Scientist: The target is the Obg domain of the GTPase Obg from Methylorubrum extorquens. What is the site like?

Colleague: It consists of a short strand and the loops around it, which are rich in glycine and proline. All the structures and binding effects we discuss are inferred by computation, not observed in experiments.

Scientist: Here is the target sequence: MKFLDEAKVYVRSGDGGPGCVSFRREKFIEFGGPNGGDGGRGGDVWIECVQGLNTLIDYRYRQHFKAKKGEHGMGSNCHGAKGDDAVLQVPAGTQVFAEDGETLIADMTEVGQRVRLAKGGNGGFGNAYFTTSTNRAPRHANPGLEGQEMWLILRLKLI

And this is the starting design, a 72-residue minibinder: SLEGLYKQIFEYILEIAEMLFKEGYFDLIIWPTMKKEEEKLYLVTLTVKAKYKEGGETKTKNFEFKRELIEN

Here is the predicted structure of the unmutated complex.
């Protein structure tokens, strides 16, 4: 199949932020109630089919698209904010391929169609999961999960 | 698995918390982060904010601890 236009782009979704883990005392009355909030989820990278575009020319000048990292958890059961998404806008008729140039990931056919190219990393859990004074430790203290990164090939089809 | 790694991170947090309590710190706030260094090898950083007493005043001190952990 012949294509009118082609661009190689790098996408990276955001990492999740770490949870907040807090301890007041170690022996008698632990600070076990909800106090440490979860980290925010990293932002996703989306591709969206939009009206008013006819080429992939913008992607020859901007090739890197990165969503934002989620914010860390805070005290007083305050969760970190989700990271902002990144969006690639393309004309109808655009196909998205893996870096190998052969594996079709998405086929953008209709204005308004959105596909997630990279999922943001989950935020880490804070110790706000403590439910009683007998729950002396976080259920799972974890950092946020990393986002995804990849090179992709965009191709605008001939009719 | 990441579940196993998370258990190790949890144990590391408790170890650091116990050490800091023994040194007289209190009201600990800990943020774990990790960076993959190699297949199954992670550098885990614990960022800590801790309170302590000095001359009858409550003060805050920040710490950073790092440990390499292997996903099992």

How do they fit together?

Colleague: The binder's first strand pairs with the target strand, with backbone hydrogen bonds from L28 to target F23 and from I30 to target V21. Binder residues W31 through M34 continue across the loops. From the binder's first helix, I13, L14, A17 and F21 gather around target F23, while Y6, I9 and F10 meet the target loop at A141 to P143.

Scientist: Each step mutates the best binder so far, the parent sequence, and is compared with it. What happens with F10L and F21P together, both in the first helix?

Colleague: Predicted binding is greatly reduced. In the parent sequence, F10 touches target A141 and F21 lies along target F23 to E26, but the variant has no reliable placement. Proline may disturb the helix and leucine may cover less surface, though their effects cannot be separated.

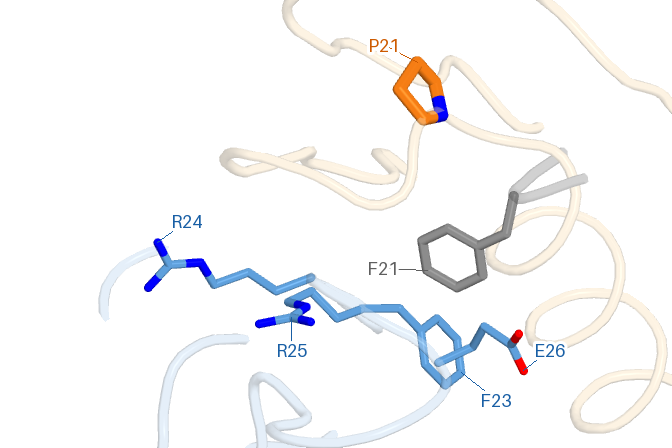
F21P, with the variant laid onto the earlier design's pose, showing the old side chain in gray, the new one in orange and target F23, R24, R25 and E26 in blue. The close-ups each come from a single predicted structure, whose polar contacts are dashed; the text follows the consensus of the predictions, so the two can differ.

Scientist: What about L2Y, at the start of that helix?

Colleague: It is predicted to be tolerated. Leucine only grazes target L145, whereas tyrosine rests against it, and binder F21 gains a backbone hydrogen bond to target R25. These additions bring no clear benefit, so the mutation is not kept.

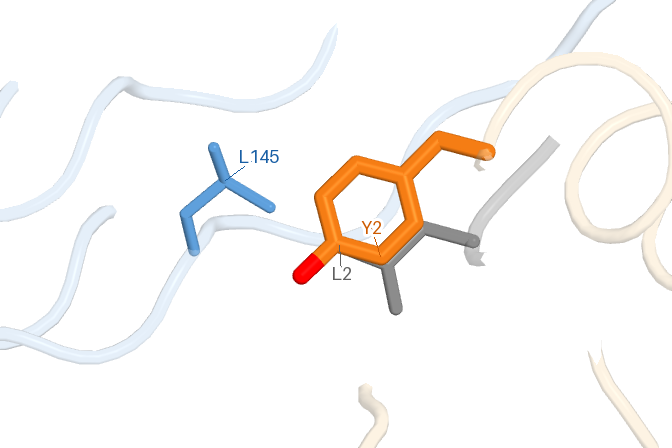
L2Y beside target L145.

Scientist: And W31Q, in the first strand?

Colleague: That ranks worse. Tryptophan lies against target P18, C20 and H72 and hydrogen-bonds to the backbone of target G73. With glutamine, the binder's position is uncertain. Glutamine can also donate hydrogen bonds, so the broad ring is probably what is missed.

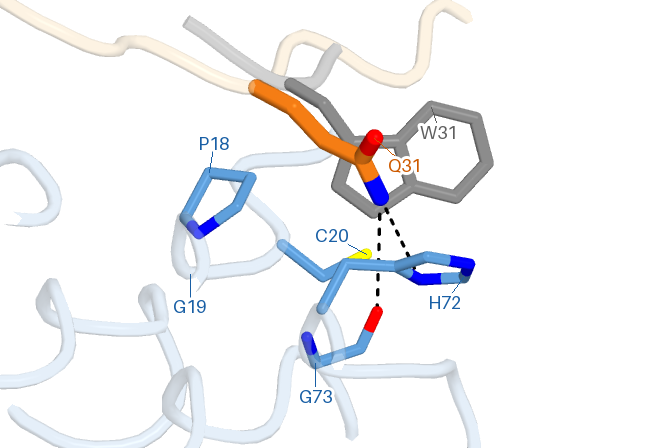
W31Q with target P18, C20, H72 and G73.

Scientist: The next step pairs I13N in the helix with L28Y in the strand. How does it fare?

Colleague: It is a poorer predicted binder. Both original side chains touch target F23, and no dependable pose emerges once they are replaced. Asparagine may be too polar beside that ring, or tyrosine too bulky, or both.

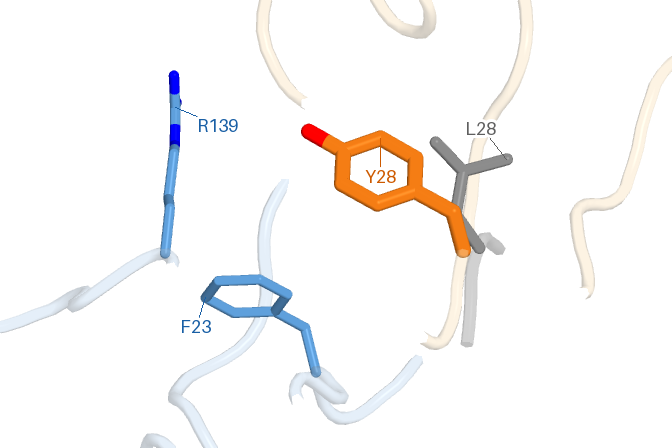
L28Y with target F23 and R139.

Scientist: What does I13V do alone?

Colleague: Predicted binding is essentially unchanged. Valine keeps the hydrophobic contact with target F23, although binder P32 loses touch with target N142 and P143. A slightly smaller nonpolar residue seems sufficient, but the parent sequence retains isoleucine.

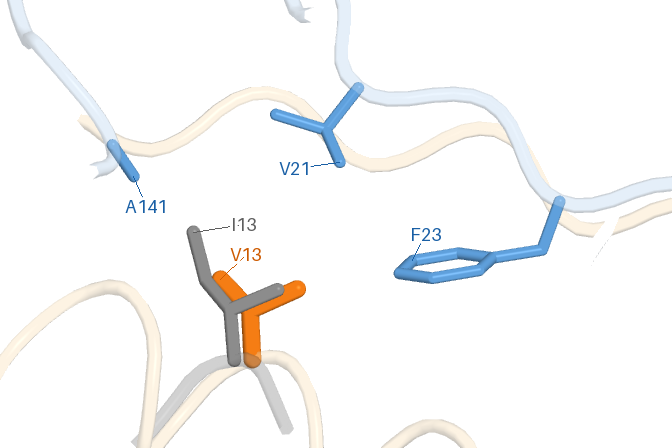
I13V with target V21, F23 and A141.

Scientist: And F21S, further along the helix?

Colleague: It ranks about the same and is not carried forward. Phenylalanine spans target F23 to E26, while serine hardly reaches target R25. The ring's contacts apparently contribute little, despite their extent.

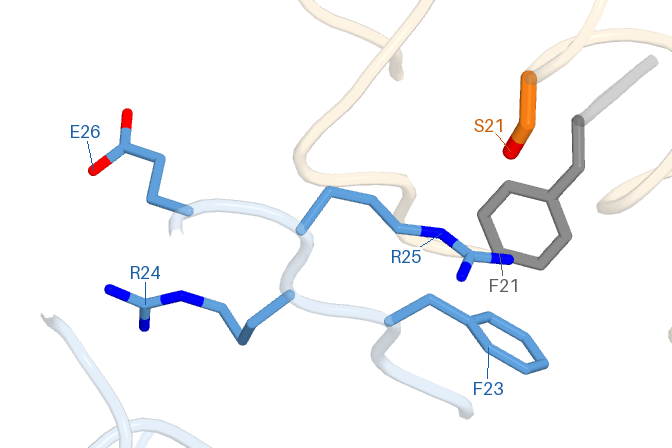
F21S with target F23, R24, R25 and E26.

Scientist: How does F21Y compare?

Colleague: It too is predicted to be tolerated. Tyrosine hydrogen-bonds to the backbone of target F23 and R25 and extends to target K27 and F28, while binder Y6 and I9 gain loop contacts. Neither trimming nor extending this side chain matters much, and F21 stays.

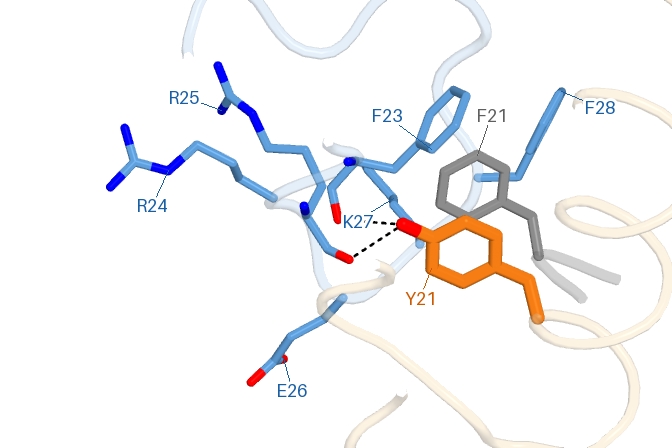
F21Y with the target stretch from F23 to F28.

Scientist: What about P32L, in the first strand?

Colleague: Predicted binding is reduced. Proline sits against target N142 and P143, and the leucine variant cannot be placed with confidence. Proline's compact ring and restricted backbone may suit this spot between the target's loops.

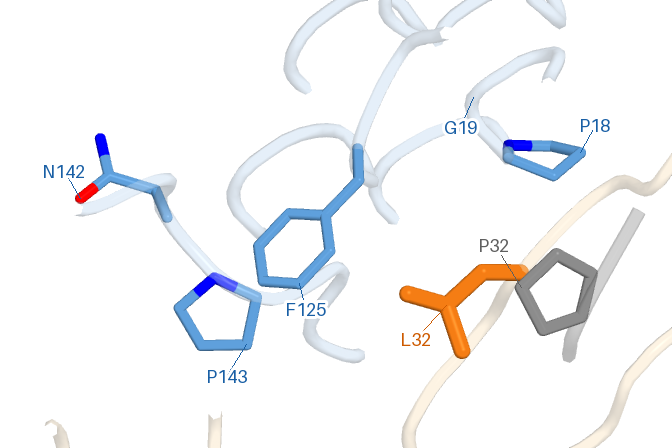
P32L with target P18, G19, F125, N142 and P143.

Scientist: And F26W, earlier in that strand?

Colleague: There is no real change in rank. Phenylalanine has no lasting contact with the target, whereas tryptophan reaches target R25, and binder F10 picks up target F31. The extra reach seems to add little, so the parent sequence stands.

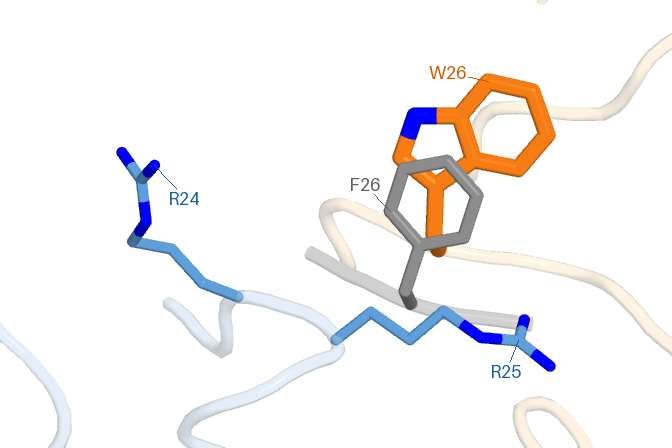
F26W beside target R24 and R25.

Scientist: What does L28W do, two residues along?

Colleague: It is predicted to be very damaging. Leucine both pairs with the backbone of target F23 and rests against that residue, and with tryptophan there is no convincing pose. The large ring plausibly crowds the place where the strands meet.

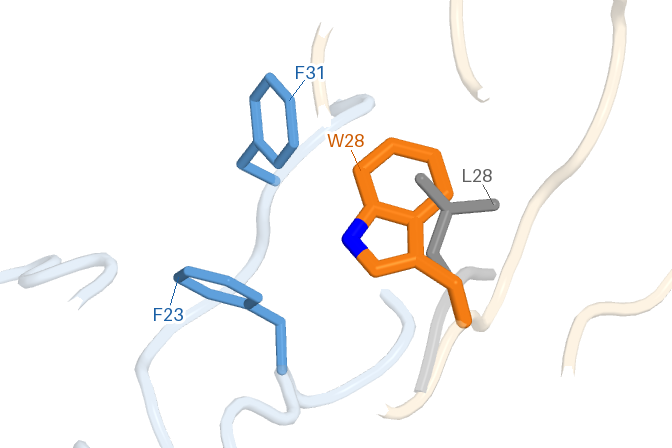
L28W with target F23 and F31.

Scientist: Back in the helix, how do Y6I and F21V do together?

Colleague: The pair ranks worse. Y6 normally meets target N142 and P143, and F21 the target stretch from F23, but the variant's contacts are uncertain. Since position 21 accepts serine, losing the ring at position 6 is a reasonable suspect. However, both new residues are beta-branched, which helices tend to disfavor, and neither is isolated here.

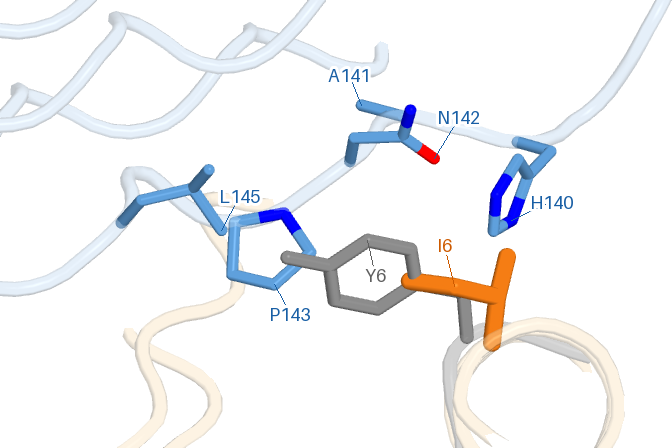
Y6I with target H140 to P143 and L145.

Scientist: And Y6F by itself?

Colleague: Predicted binding is improved, and this becomes the parent sequence. Phenylalanine keeps the contacts with target N142 and P143, adds target H140 and A141, and forms a backbone hydrogen bond with A141. Binder P32 gives up target N142. Removing the hydroxyl may let the ring settle more comfortably against the loop.

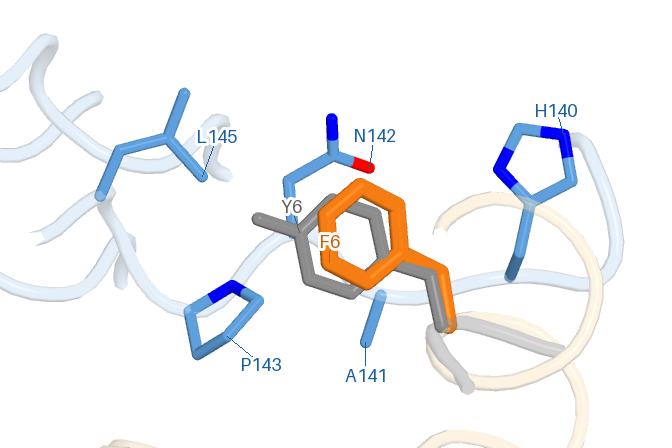
Y6F with target H140 to P143 and L145.

Scientist: With F6 in place, what does P32Y do?

Colleague: It gives a poorer predicted binder. Proline touches target P143, whereas tyrosine meets target G124 and makes hydrogen bonds with the backbone of target G19 and F125. Meanwhile, binder F6 leaves target H140 and A141 for target F125, Y129 and F130. This suggests that the larger residue shifts the interface, at a cost the new bonds do not repay.

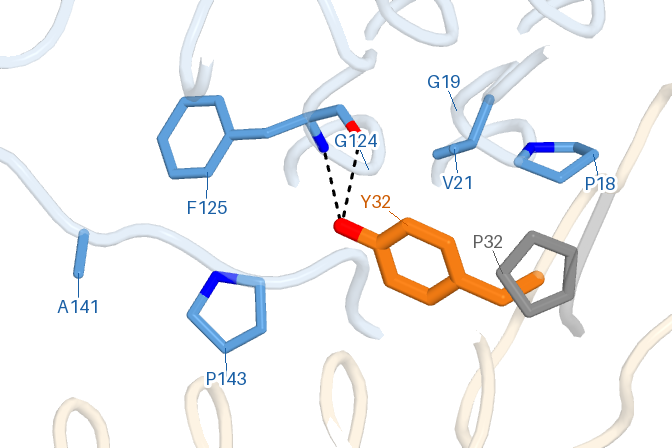
P32Y with target G19, G124, F125 and P143.

Scientist: What about F10W, a helical turn from F6?

Colleague: It ranks far better and is carried forward. In the parent sequence, F10 touches target R139 and H140. Tryptophan reaches target V21, F23, H140 and A141 and hydrogen-bonds to H140. Binder F6 loses its hold on target H140 and A141, while P32 regains target N142. The likely advantage is that the larger ring bridges the target's strand and loop.

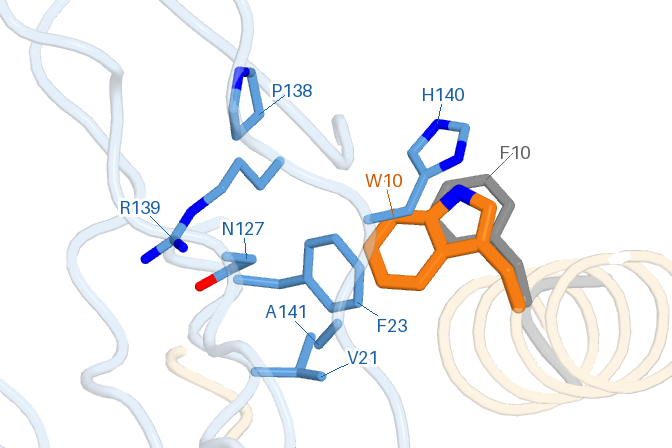
F10W with target V21, F23, R139, H140 and A141.

Scientist: And W10T at that same position?

Colleague: Predicted binding is sharply reduced. Threonine hydrogen-bonds to the backbone of target A141 but loses tryptophan's packing across strand and loop. Binder L28 gains contact with target F23, yet neither addition appears to replace the ring.

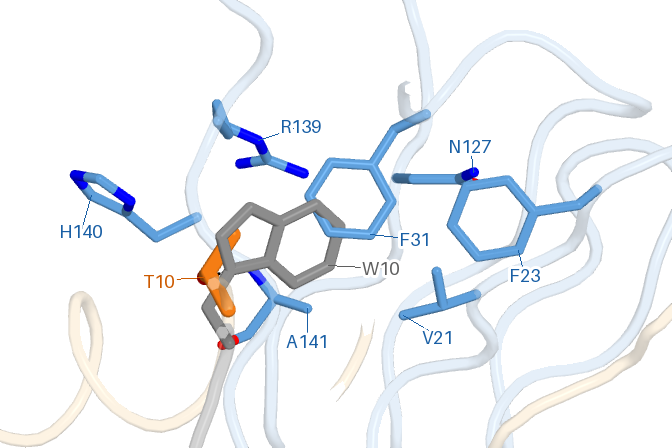
W10T with target V21, F23, H140 and A141.

Scientist: How does W10F fare together with I29V in the strand?

Colleague: That combination ranks far worse. Phenylalanine touches target R139 to A141 but misses target V21 and F23. Binder F6 recovers its earlier loop contacts, while I13 loses target V21 and P32 loses target N142. Valine, like isoleucine, only brushes the target around C20 and V21. The contacts point toward position 10, but this step cannot apportion the loss.

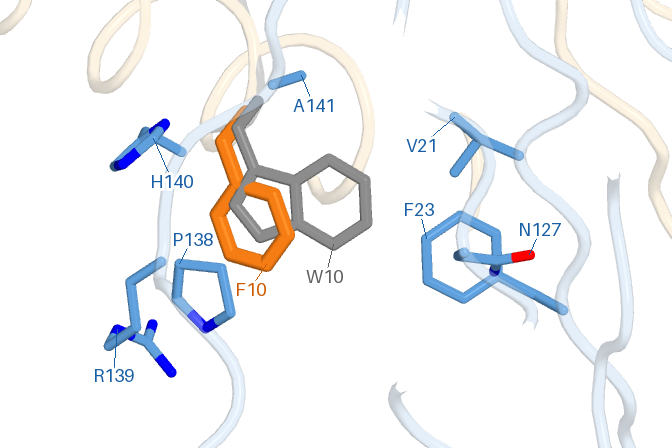
W10F with target V21, F23, R139, H140 and A141.

Scientist: What about E18D in the helix with I29Y in the strand?

Colleague: Together they are predicted to be advantageous, and both enter the parent sequence. Position 18 makes no consistent target contact with either residue. At position 29, isoleucine's glancing touch gives way to tyrosine lying against target S22 and G75. Such small residues can leave room for a flat ring, which may explain the gain, although a contribution from E18D cannot be excluded.

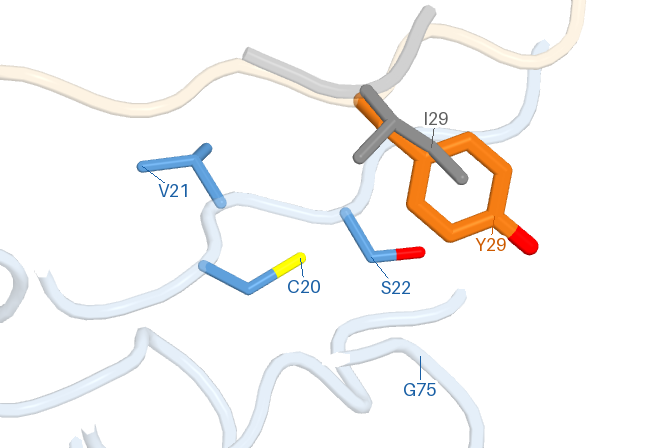
I29Y with target C20, V21, S22 and G75.

Scientist: And A17Y, in the helix?

Colleague: It is a much poorer predicted binder. Tyrosine touches target F23 just as alanine does, but binder W10 and F21 both lose that residue. Alanine's small size probably lets its neighbors close around the target ring.

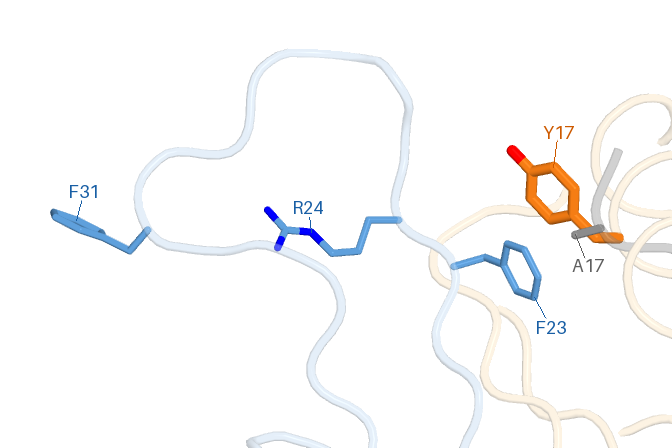
A17Y with target F23, R24 and F31.

Scientist: What does W10F do alone in this parent sequence?

Colleague: Predicted binding is reduced, so tryptophan stays. Here W10 touches target V21, F23, A137 and A141, while phenylalanine moves to target F130 and R139 to A141. Binder F6 and K7 gain loop contacts, and P32 loses target N142. Again the smaller ring misses the target strand. W10 lacks its hydrogen bond to target H140 in this parent sequence, which suggests that its reach matters even without that bond.

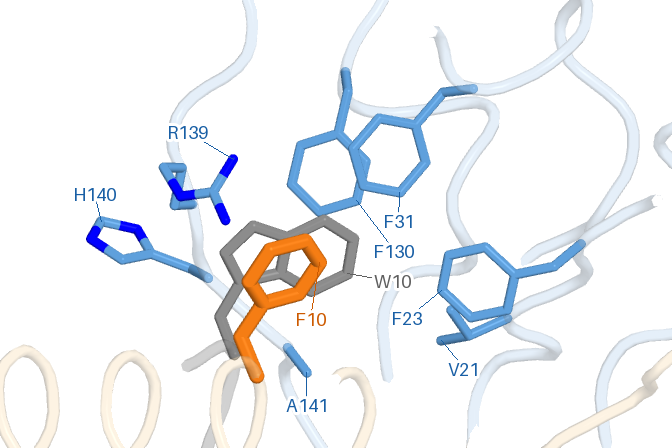
W10F with target V21, F23, F130, R139, H140 and A141.

Scientist: Which design is best overall?

Colleague: The one carrying Y6F, F10W, E18D and I29Y. It ranks far better than the start, and its interface is predicted with confidence.

Its sequence is: SLEGLFKQIWEYILEIADMLFKEGYFDLYIWPTMKKEEEKLYLVTLTVKAKYKEGGETKTKNFEFKRELIEN

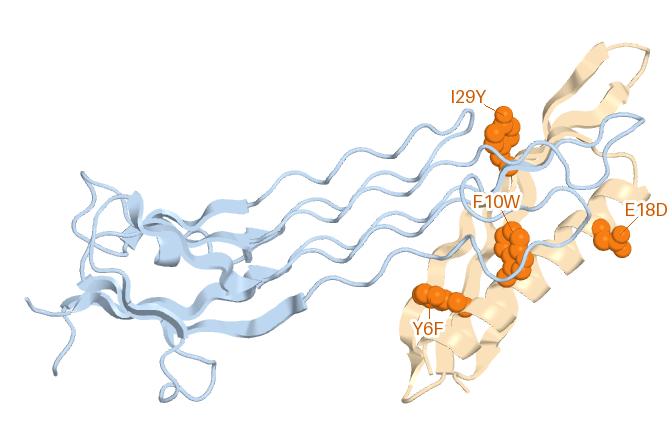
The whole final complex, with the target in pale blue, the binder in pale orange and the side chains that differ from the start as orange spheres.

Scientist: So what does this target want from a binder?

Colleague: The predictions favor a strand that pairs with target V21 and F23 through binder I30 and L28, beside a helix that covers target F23 with nonpolar residues at 13, 14 and 17. They most strongly reward tryptophan at binder position 10, spanning the target's strand and loop. They also favor phenylalanine at 6 and proline at 32 against target N142 and P143, tryptophan at 31 against target P18, C20 and H72, and probably tyrosine at 29 over target S22 and G75.

They disfavor bulky replacements at binder positions 17, 28 and 32, and smaller side chains at 10 and 31. Added contacts from binder positions 2, 21 and 26 leave predicted binding about the same, so a close fit around the target's strand and neighboring loops appears to matter more than a wider interface.